# An antibody Fv against bacterial single-stranded DNA-binding protein

The target is a bacterial single-stranded DNA-binding protein, which coats exposed DNA strands during replication and repair.

Target sequence: MSRGLNKVQIIGHLGKDPEMRYTPSGKPVTTFTVAVSRTWNNAEGEKRSETEWFNVVTWGNLAEICKQYLVKGKQVYIEGHLKTRSWDDKEKEGVKHYRVEIVANEMMMLGDRRDSNNQTHEAETSSADALNTAVEDDFPF

Starting Fv: VH: QVQLVQSGAEVKKPGASVKVSCKAFGYTFDRYFIHWVRQAPGQGLEWVGWIDPYSGKTRYAQKFQGRVTMTRDTSISTAYMELSRLRSDDTAVYYCARSRFGSSGRLDSWGQGTMVTVSS VL: DIQMTQSPSSVSASVGDRVTIACQASQYIGINLNWYQQRPGKAPQLLIYAASNLHSGVPSRFSGSGSGTDFTLTINSLQPEDFATYYCQQSFELPLTFGGGTKLEIK

Here is the predicted structure of the unmutated complex.
Amino acid sequence: MSRGLNKVQIIGHLGKDPEMRYTPSGKPVTTFTVAVSRTWNNAEGEKRSETEWFNVVTWGNLAEICKQYLVKGKQVYIEGHLKTRSWDDKEKEGVKHYRVEIVANEMMMLGDRRDSNNQTHEAETSSADALNTAVEDDFPF
Amino acid sequence: QVQLVQSGAEVKKPGASVKVSCKAFGYTFDRYFIHWVRQAPGQGLEWVGWIDPYSGKTRYAQKFQGRVTMTRDTSISTAYMELSRLRSDDTAVYYCARSRFGSSGRLDSWGQGTMVTVSS
Amino acid sequence: DIQMTQSPSSVSASVGDRVTIACQASQYIGINLNWYQQRPGKAPQLLIYAASNLHSGVPSRFSGSGSGTDFTLTINSLQPEDFATYYCQQSFELPLTFGGGTKLEIK
């Protein structure tokens, strides 16, 4: 069987406290967002910055650990794979919504465990409640 | 470099308690979970539980709940496992092992083991 | 609890042989599977993590494969130091659970 590669690694800061839920079969799932920023100079020498927001999903033992130890603003390393979710619009027939998630299998807290000096890159998240529509017993490995 | 060094062998009678120590070297002690895993003579490996040395929080396998206590002293980078109301089928080598925070089940360094013999 | 089943329970082989060890989980665990080597009288040592990644210092003759519920450890061109007992272990949920072990013996 042919195998592809789907691997992602990010370092960034949590945008909000992790949220933990359980599937109908009782399996834990924890979600959070991670902000990853970069800066560069444009052609005119002006300093620019960009922040990319990632939706991170964790399952099982890792989900419990993330819920217990991570808080808003914490700097983390996340490793996992990308999964695209889709669902039909609740009110607009024929409209689909898509969300790219990182299904994590590794997490590492960076910096000190009580680093209150880390500046969070708070930005409005446009799909903050998407997990509550897609939590199922199907593990997206 | 990374090393987990355990206390010496113990011989106990049924009904007694045993406390095994595990001293960590070569890494930041409170950044890794400490697990305890036992192996009866000629048998496989059985997970007993873990402790987070930073917070002191623990999880135990159900069969040991009520008989095991895991503690630590961060000032000397040492974890402890105490097993009470010993029975002959608790005779085993008890290992400590660490897992990286966020990879809580990958046991990447092990102590040398402590033989606990329970006999009358 | 997630039960781990290893097969075979023992294997007799010669130096230079290729050996394959199977491990099956009672439920879907993704790639959350580790392999350990235990030499007689010694503590277990991590060989492979996340189903297929070699731990630091492990020779390239060891390889792991699989995902979901079915996993394989392969040892190519056995060396004298490879005669030991091998355990698989799931890391998806607590309690952590191990396979029953596969003892690799000199023929």
């Amino acid at each position: 069987m042919s195998r592809g590669l789907n691997k992602v690694q990010i370092i960034g800061h949590l945008g909000k406290d992790p949220e933990m839920r359980y599937t109908p079969s009782g399996k834990p799932v924890t979600t959070f967002t991670v902000a990853v920023s970069r800066t560069w100079n444009n052609a005119e020498g002006e300093k620019r910055s960009e922040t990319e927001w990632f939706n991170v999903v964790t399952w099982g033992n890792l989900a419990e650990i993330c819920k217990q130890y991570l808080v808003k603003g914490k700097q983390v390393y996340i490793e996992g794979h990308l999964k695209t979710r889709s669902w039909d619009d609740k009110e607009k027939e024929g409209v689909k919504h898509y969300r790219v998630e990182i299904v994590a299998n590794e997490m590492m807290m960076l910096g000190d465990r009580r680093d209150s000096n880390n500046q969070t890159h708070e930005a409005e998240t446009s799909s903050a409640d998407a997990l509550n529509t897609a939590v199922e017993d199907d593990f997206p490995f | 470099q990374v090393q987990l060094v355990q206390s010496g062998a113990e011989v106990k009678k049924p009904g007694a308690s045993v406390k095994v120590s595990c001293k960590a070297f070569g890494y930041t002690f409170d950044r890794y979970f400490i697990h305890w895993v036992r192996q009866a003579p000629g048998q496989g490996l059985e997970w007993v539980g873990w402790i987070d040395p930073y917070s002191g929080k623990t999880r135990y396998a159900q069969k040991f709940q009520g008989r095991v206590t895991m503690t630590r002293d961060t000032s000397i980078s040492t974890a402890y496992m105490e097993l009470s109301r010993l029975r002959s089928d608790d005779t085993a080598v008890y290992y400590c092992a660490r897992s990286r925070f966020g990879s809580s089940g990958r046991l990447d360094s092990w102590g040398q083991g402590t033989m606990v013999t329970v006999s009358s | 609890d997630i039960q781990m089943t290893q097969s075979p329970s023992s294997v007799s082989a010669s130096v230079g042989d290729r050996v394959t060890i199977a491990c099956q989980a009672s439920q879907y665990i993704g790639i959350n599977l580790n392999w350990y080597q235990q030499r007689p009288g010694k503590a277990p040592q991590l060989l492979i993590y996340a189903a297929s990644n070699l731990h630091s210092g492990v020779p390239s003759r060891f390889s792991g494969s699989g995902s979901g519920t079915d996993f394989t450890l392969t040892i190519n061109s056995l060396q004298p130091e490879d005669f030991a007992t091998y355990y698989c272990q799931q890391s998806f949920e607590l309690p952590l659970t191990f396979g029953g072990g596969t003892k690799l013996e000199i023929k």

The site combines a helical stretch of the target, from Asn61 to Tyr69, with strands carrying Lys27, Trp59 and Val103 through Met109. Target Gly60 and Arg113 complete it. Numbering is sequential along each chain and follows no antibody scheme. All structures and outcomes here come from computer prediction, and none is measured.

## CDR-H3 and CDR-H1 at the target's helices

Heavy-chain Gly102Leu computes as strongly negative for binding against the starting Fv, the current lead. This CDR-H3 glycine grazes target Leu62, Ile65 and Asn105 through Met107, whereas the leucine variant has no reliable bound position. A likely reason is that the loop passes too close to helix and strand to fit a bulky side chain.

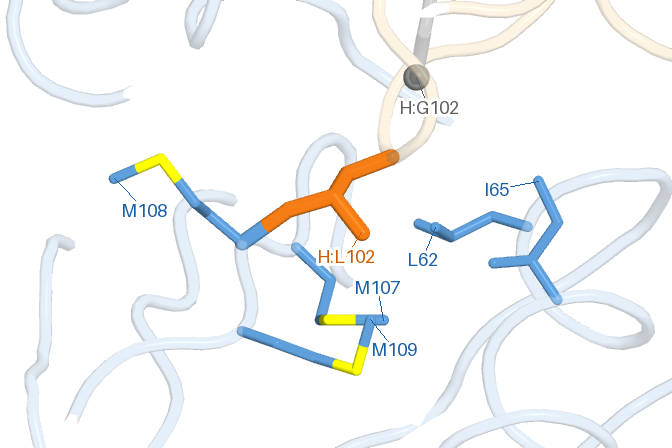
Heavy-chain Gly102Leu, with the old residue in gray, the new in orange, and target Leu62, Ile65, Met107, Met108 and Met109 in blue. Here and below, any dashes link polar atoms that lie close in one sampled model; the text goes by what most predictions agree on, which may be fewer bonds.

Consider heavy-chain Phe33Tyr: predicted affinity falls far below that of the current lead. The CDR-H1 phenylalanine rests against target Ile65 and Tyr69, and with tyrosine the docking becomes uncertain. Only a hydroxyl is added, which suggests that this largely nonpolar contact lacks either room or a hydrogen-bond partner for it.

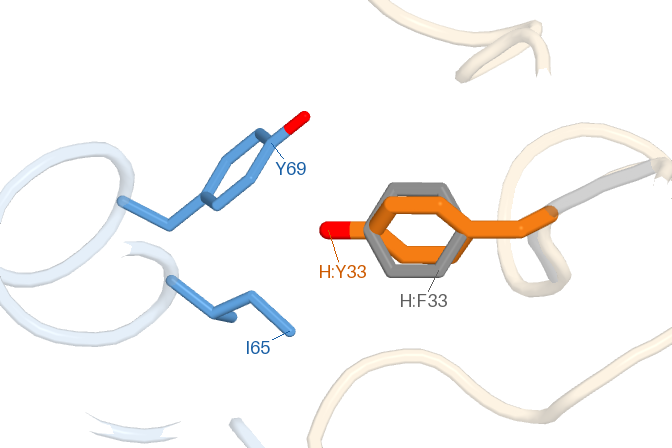
Heavy-chain Phe33Tyr, overlaid on the lead's pose beside target Ile65 and Tyr69.

The heavy-chain Ser104Tyr + light-chain Phe92Leu variant should bind much less tightly than the current lead. The serine hydrogen-bonds to target Asn61, while the CDR-L3 phenylalanine lies against target Trp59 and Phe141 and pairs its backbone with that of Asn61. The variant cannot be placed with confidence. Crowding by the tyrosine, loss of the phenyl ring, or both could be responsible.

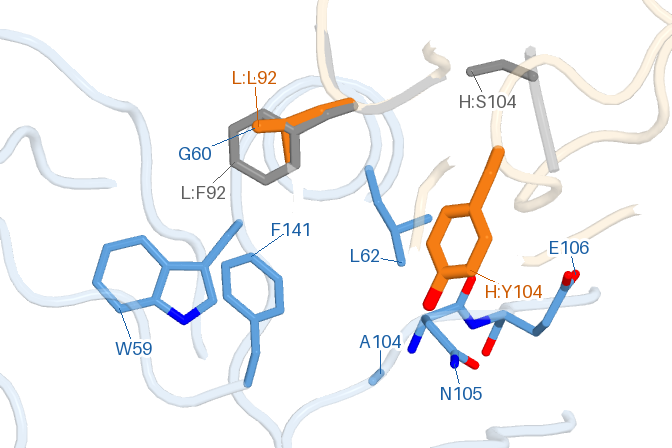
Heavy-chain Ser104Tyr + light-chain Phe92Leu, overlaid on the lead's pose near target Trp59, Leu62, Glu106 and Phe141.

Heavy-chain Asp30Gln is predicted to make the Fv bind worse than the current lead. The CDR-H1 aspartate hydrogen-bonds to target Arg113 through its backbone, and the variant yields no dependable complex. Glutamine has the same backbone, so that contact does not explain the drop, although losing a negative charge near the arginine might.

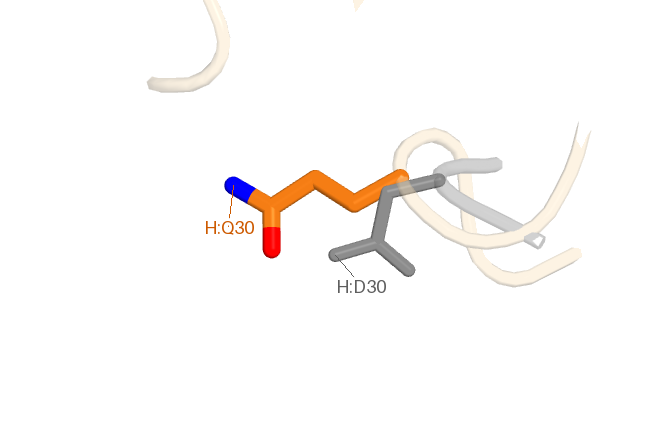
Heavy-chain Asp30Gln, with no target residue close enough to draw.

## CDR-H2 and CDR-H3 across helix and strand

For heavy-chain Lys57Tyr + Arg100His, predicted binding is sharply down from the current lead. The lysine only brushes target Gln68, but the arginine forms a salt bridge with target Glu106 and lies along Met108. The variant's placement is unresolved. Histidine, shorter and mostly neutral, probably cannot replace that bridge, though the tyrosine may also contribute.

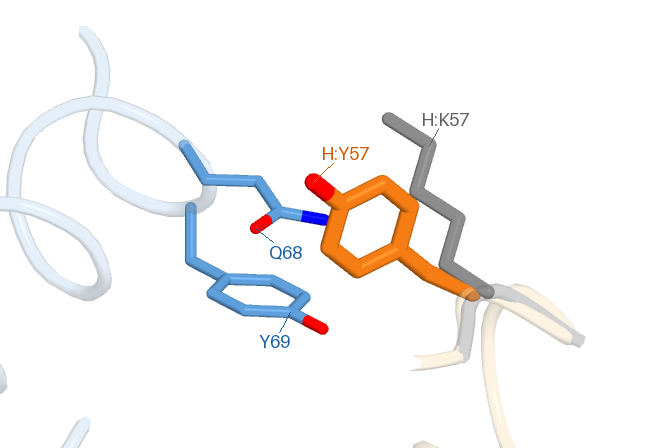
Heavy-chain Lys57Tyr, superposed on the lead's pose near target Gln68 and Tyr69.

Computed against the current lead, heavy-chain Gly102Ser + Ser104Thr is strongly unfavorable for binding. The glycine's close approach and the serine's hydrogen bond to target Asn61 give way to an uncertain complex. Both mutations add little bulk, so this part of CDR-H3 appears tightly constrained, at one position or both.

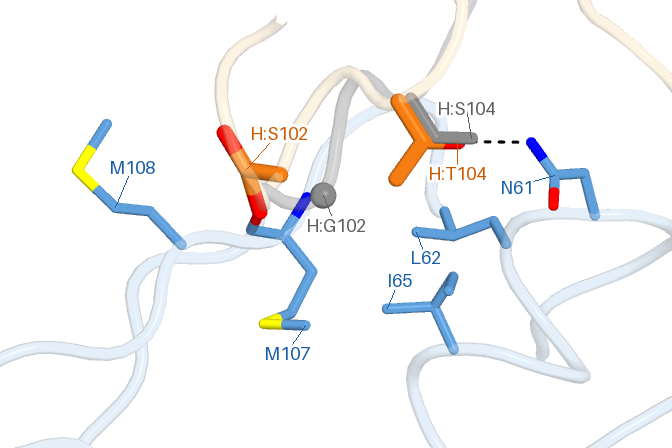
Heavy-chain Gly102Ser + Ser104Thr with target Asn61, Leu62, Ile65, Met107 and Met108.

With heavy-chain Lys57Gln + Gly102Tyr, modelled affinity is much lower than the current lead's. Both original residues touch the target lightly, and no trustworthy binding mode emerges once they are replaced. Crowding at heavy-chain position 102 is the likelier cause, since leucine there is enough for a similar loss.

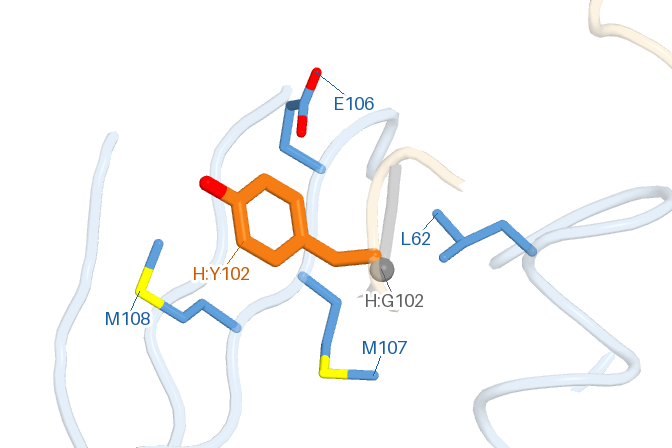
Heavy-chain Gly102Tyr, overlaid on the lead's pose among target Leu62, Glu106, Met107 and Met108.

The heavy-chain Trp50Val + Asp52Tyr variant is expected to bind far more weakly than the current lead. In CDR-H2, the tryptophan covers target Ile65, while the aspartate contacts and hydrogen-bonds to target Tyr69 and forms a salt bridge with Arg113. The variant has no well-defined position on the target. It gives up both a broad nonpolar face and a charge, and either could matter.

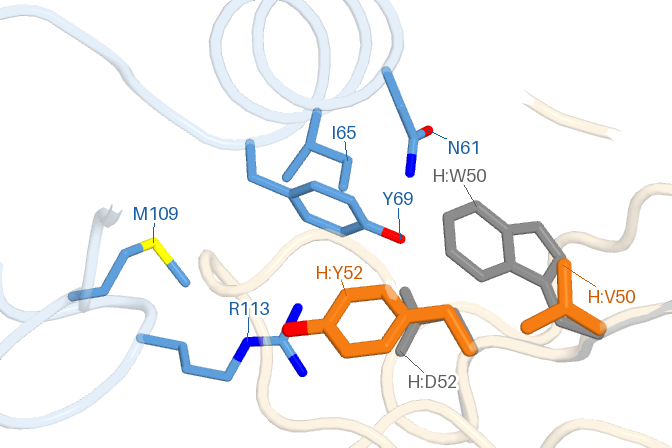
Heavy-chain Trp50Val + Asp52Tyr, superposed on the lead's pose with target Asn61, Ile65, Tyr69, Met109 and Arg113.

The prediction for heavy-chain Ser55Asn + Phe101Leu is that binding is up, and this variant becomes the current lead. Asparagine keeps the serine's light touch on target Tyr69 and also reaches Gln68. Leucine retains the phenylalanine's packing against target Ile65, Tyr69 and Met109, trading Met107 for Arg113. Elsewhere, light-chain Glu93 gains a salt bridge with target Lys27. The smaller hydrophobic residue may let the Fv seat better, but neither mutation is tested alone.

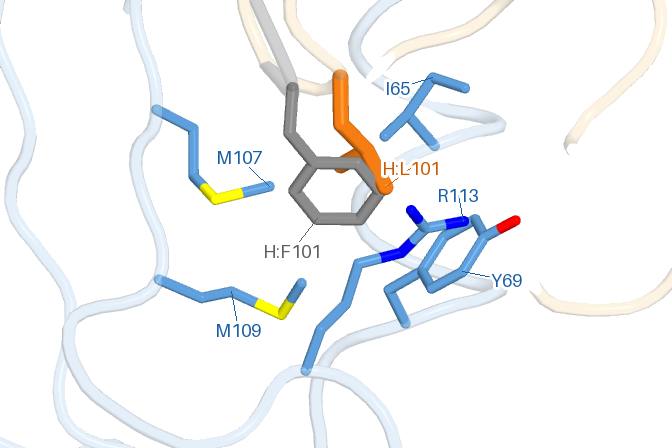
Heavy-chain Phe101Leu among target Ile65, Tyr69, Met107, Met109 and Arg113.

## The strands around target Trp59 and Glu106

Light-chain Gly30Met computes as positive for binding against the current lead and is carried forward. The CDR-L1 glycine makes no consistent contact, whereas methionine settles against target Trp59. Its flexible, sulfur-containing side chain suits an indole ring, and the added nonpolar contact plausibly explains the gain.

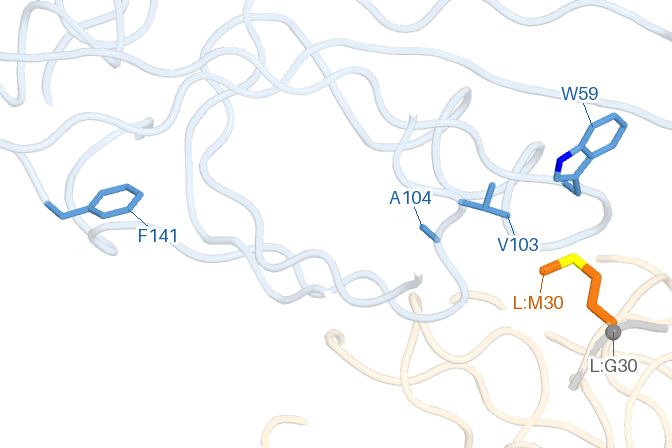
Light-chain Gly30Met with target Trp59, Val103, Ala104 and Phe141.

Take heavy-chain Asn55Phe + Arg100Val: predicted affinity is lower than the current lead's. Phenylalanine packs against target Tyr69, which the asparagine only grazes. Valine keeps the contact with target Met108 but loses the arginine's salt bridge to Glu106 and hydrogen bond to the Met107 backbone.

New contacts link heavy-chain Arg31 to the backbone of target Gly111, light-chain Ala50 to target Asn105, and light-chain Asn53 to target Lys7. The lost polar bonds probably outweigh these, although the phenylalanine could carry its own cost.

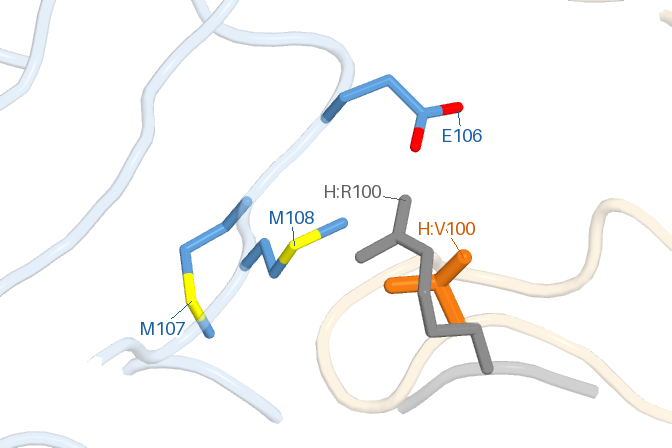
Heavy-chain Arg100Val beside target Glu106, Met107 and Met108.

The heavy-chain Arg31Phe + light-chain Phe92Trp variant should bind about as well as the current lead, and is not retained. The new phenylalanine leans on target Arg113, which the arginine scarcely reaches. Tryptophan preserves the packing against target Trp59 and the backbone bond with Asn61 but drops Gly60, while light-chain Met30 shifts from target Trp59 to Asn105. Gains and losses may cancel.

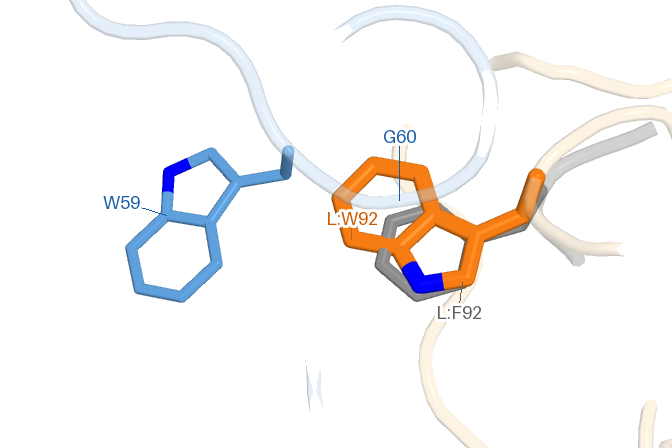
Light-chain Phe92Trp beside target Trp59 and Gly60.

## The helical face from target Asn61 to Tyr69

Heavy-chain Asp52Gln + Leu101Val is predicted to make the Fv bind better, and both mutations enter the current lead. Glutamine keeps the aspartate's packing and hydrogen bond with target Tyr69 and adds a hydrogen bond to Gln68. Valine stays against target Tyr69 and Met109 but gives up Ile65. The longer, neutral amide can both donate and accept hydrogen bonds, which may suit this polar patch, though its effect cannot be separated from the valine's.

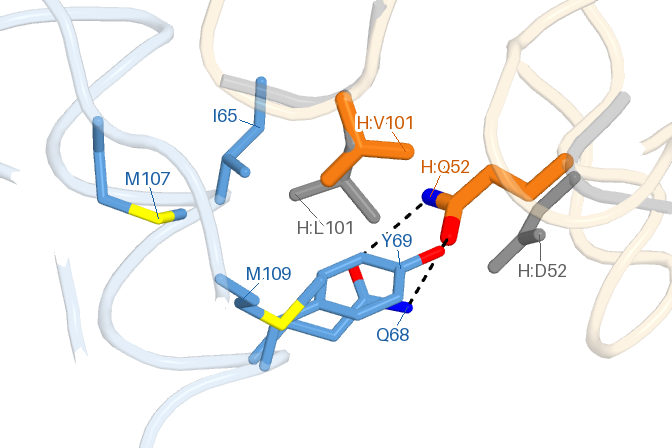
Heavy-chain Asp52Gln + Leu101Val with target Ile65, Gln68, Tyr69, Met107 and Met109.

For light-chain Leu94Thr, predicted binding is essentially flat, so the current lead keeps leucine. Packing against target Asn61 is replaced by a hydrogen bond from the threonine's backbone. The backbone of light-chain Ser91 also bonds to that asparagine, and heavy-chain Ser104 bonds to the backbone of target Leu62. New hydrogen bonds replace ones made with water, which may be why they bring no net gain.

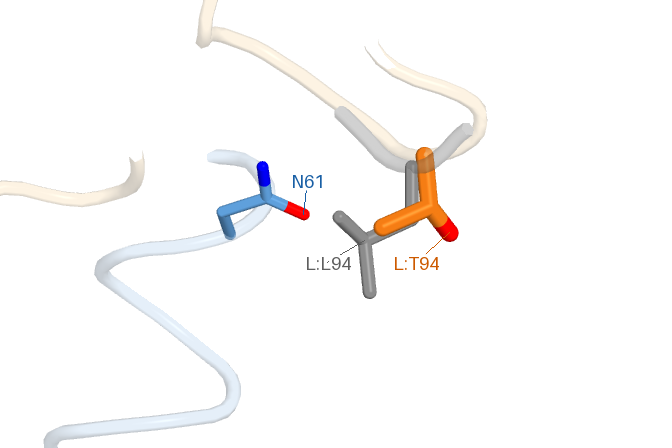
Light-chain Leu94Thr beside target Asn61.

Heavy-chain Gln52Tyr + Asn55His computes as strongly negative for binding against the current lead. Both new rings press against target Tyr69, but the glutamine's hydrogen bonds to Gln68 and Tyr69 disappear, and heavy-chain Phe33 loses its packing against that tyrosine. The rings may crowd out better-matched contacts.

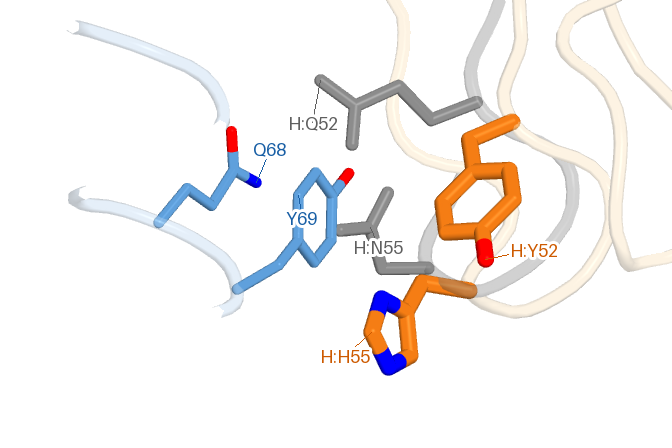
Heavy-chain Gln52Tyr + Asn55His beside target Gln68 and Tyr69.

## The whole interface

The best design carries heavy-chain Asp52Gln + Ser55Asn + Phe101Val and light-chain Gly30Met. It is predicted to bind far better than the starting Fv, with a confidently modelled interface.

Final Fv: VH: QVQLVQSGAEVKKPGASVKVSCKAFGYTFDRYFIHWVRQAPGQGLEWVGWIQPYNGKTRYAQKFQGRVTMTRDTSISTAYMELSRLRSDDTAVYYCARSRVGSSGRLDSWGQGTMVTVSS VL: DIQMTQSPSSVSASVGDRVTIACQASQYIMINLNWYQQRPGKAPQLLIYAASNLHSGVPSRFSGSGSGTDFTLTINSLQPEDFATYYCQQSFELPLTFGGGTKLEIK

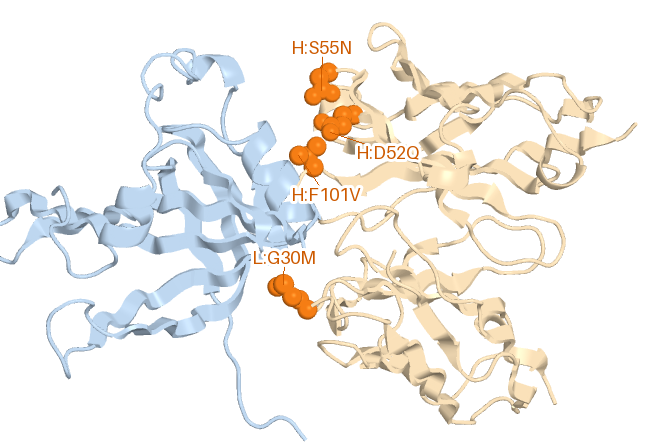
The final complex, with the target in pale blue, the Fv in pale orange, and side chains that differ from the start as orange spheres.

At the target's Ile65, Tyr69 and Met109 surface, the predictions favor heavy-chain Phe33 and a compact aliphatic residue at heavy-chain 101, alongside the amides of heavy-chain Gln52 and Asn55 near target Gln68. Support for those last three positions comes only from paired mutations. Heavy-chain 102 is best left as glycine, whose backbone hydrogen-bonds to that of target Met107.

Around this core, the favored design matches charges: heavy-chain Arg100 and Arg106 with target Glu106, heavy-chain Arg59 with target Glu64, and light-chain Glu93 with target Lys27. Heavy-chain Tyr54 holds target Arg113. Target Trp59 is served by light-chain Met30 and an aromatic at light-chain 92, while light-chain 94 accepts leucine or threonine.

The predictions argue against a side chain at heavy-chain 102, tyrosine at heavy-chain 33 and glutamine at heavy-chain 30. Less directly, the paired variants caution against replacing heavy-chain Arg100 or Trp50, enlarging heavy-chain Ser104, or putting rings at heavy-chain 52 and 55.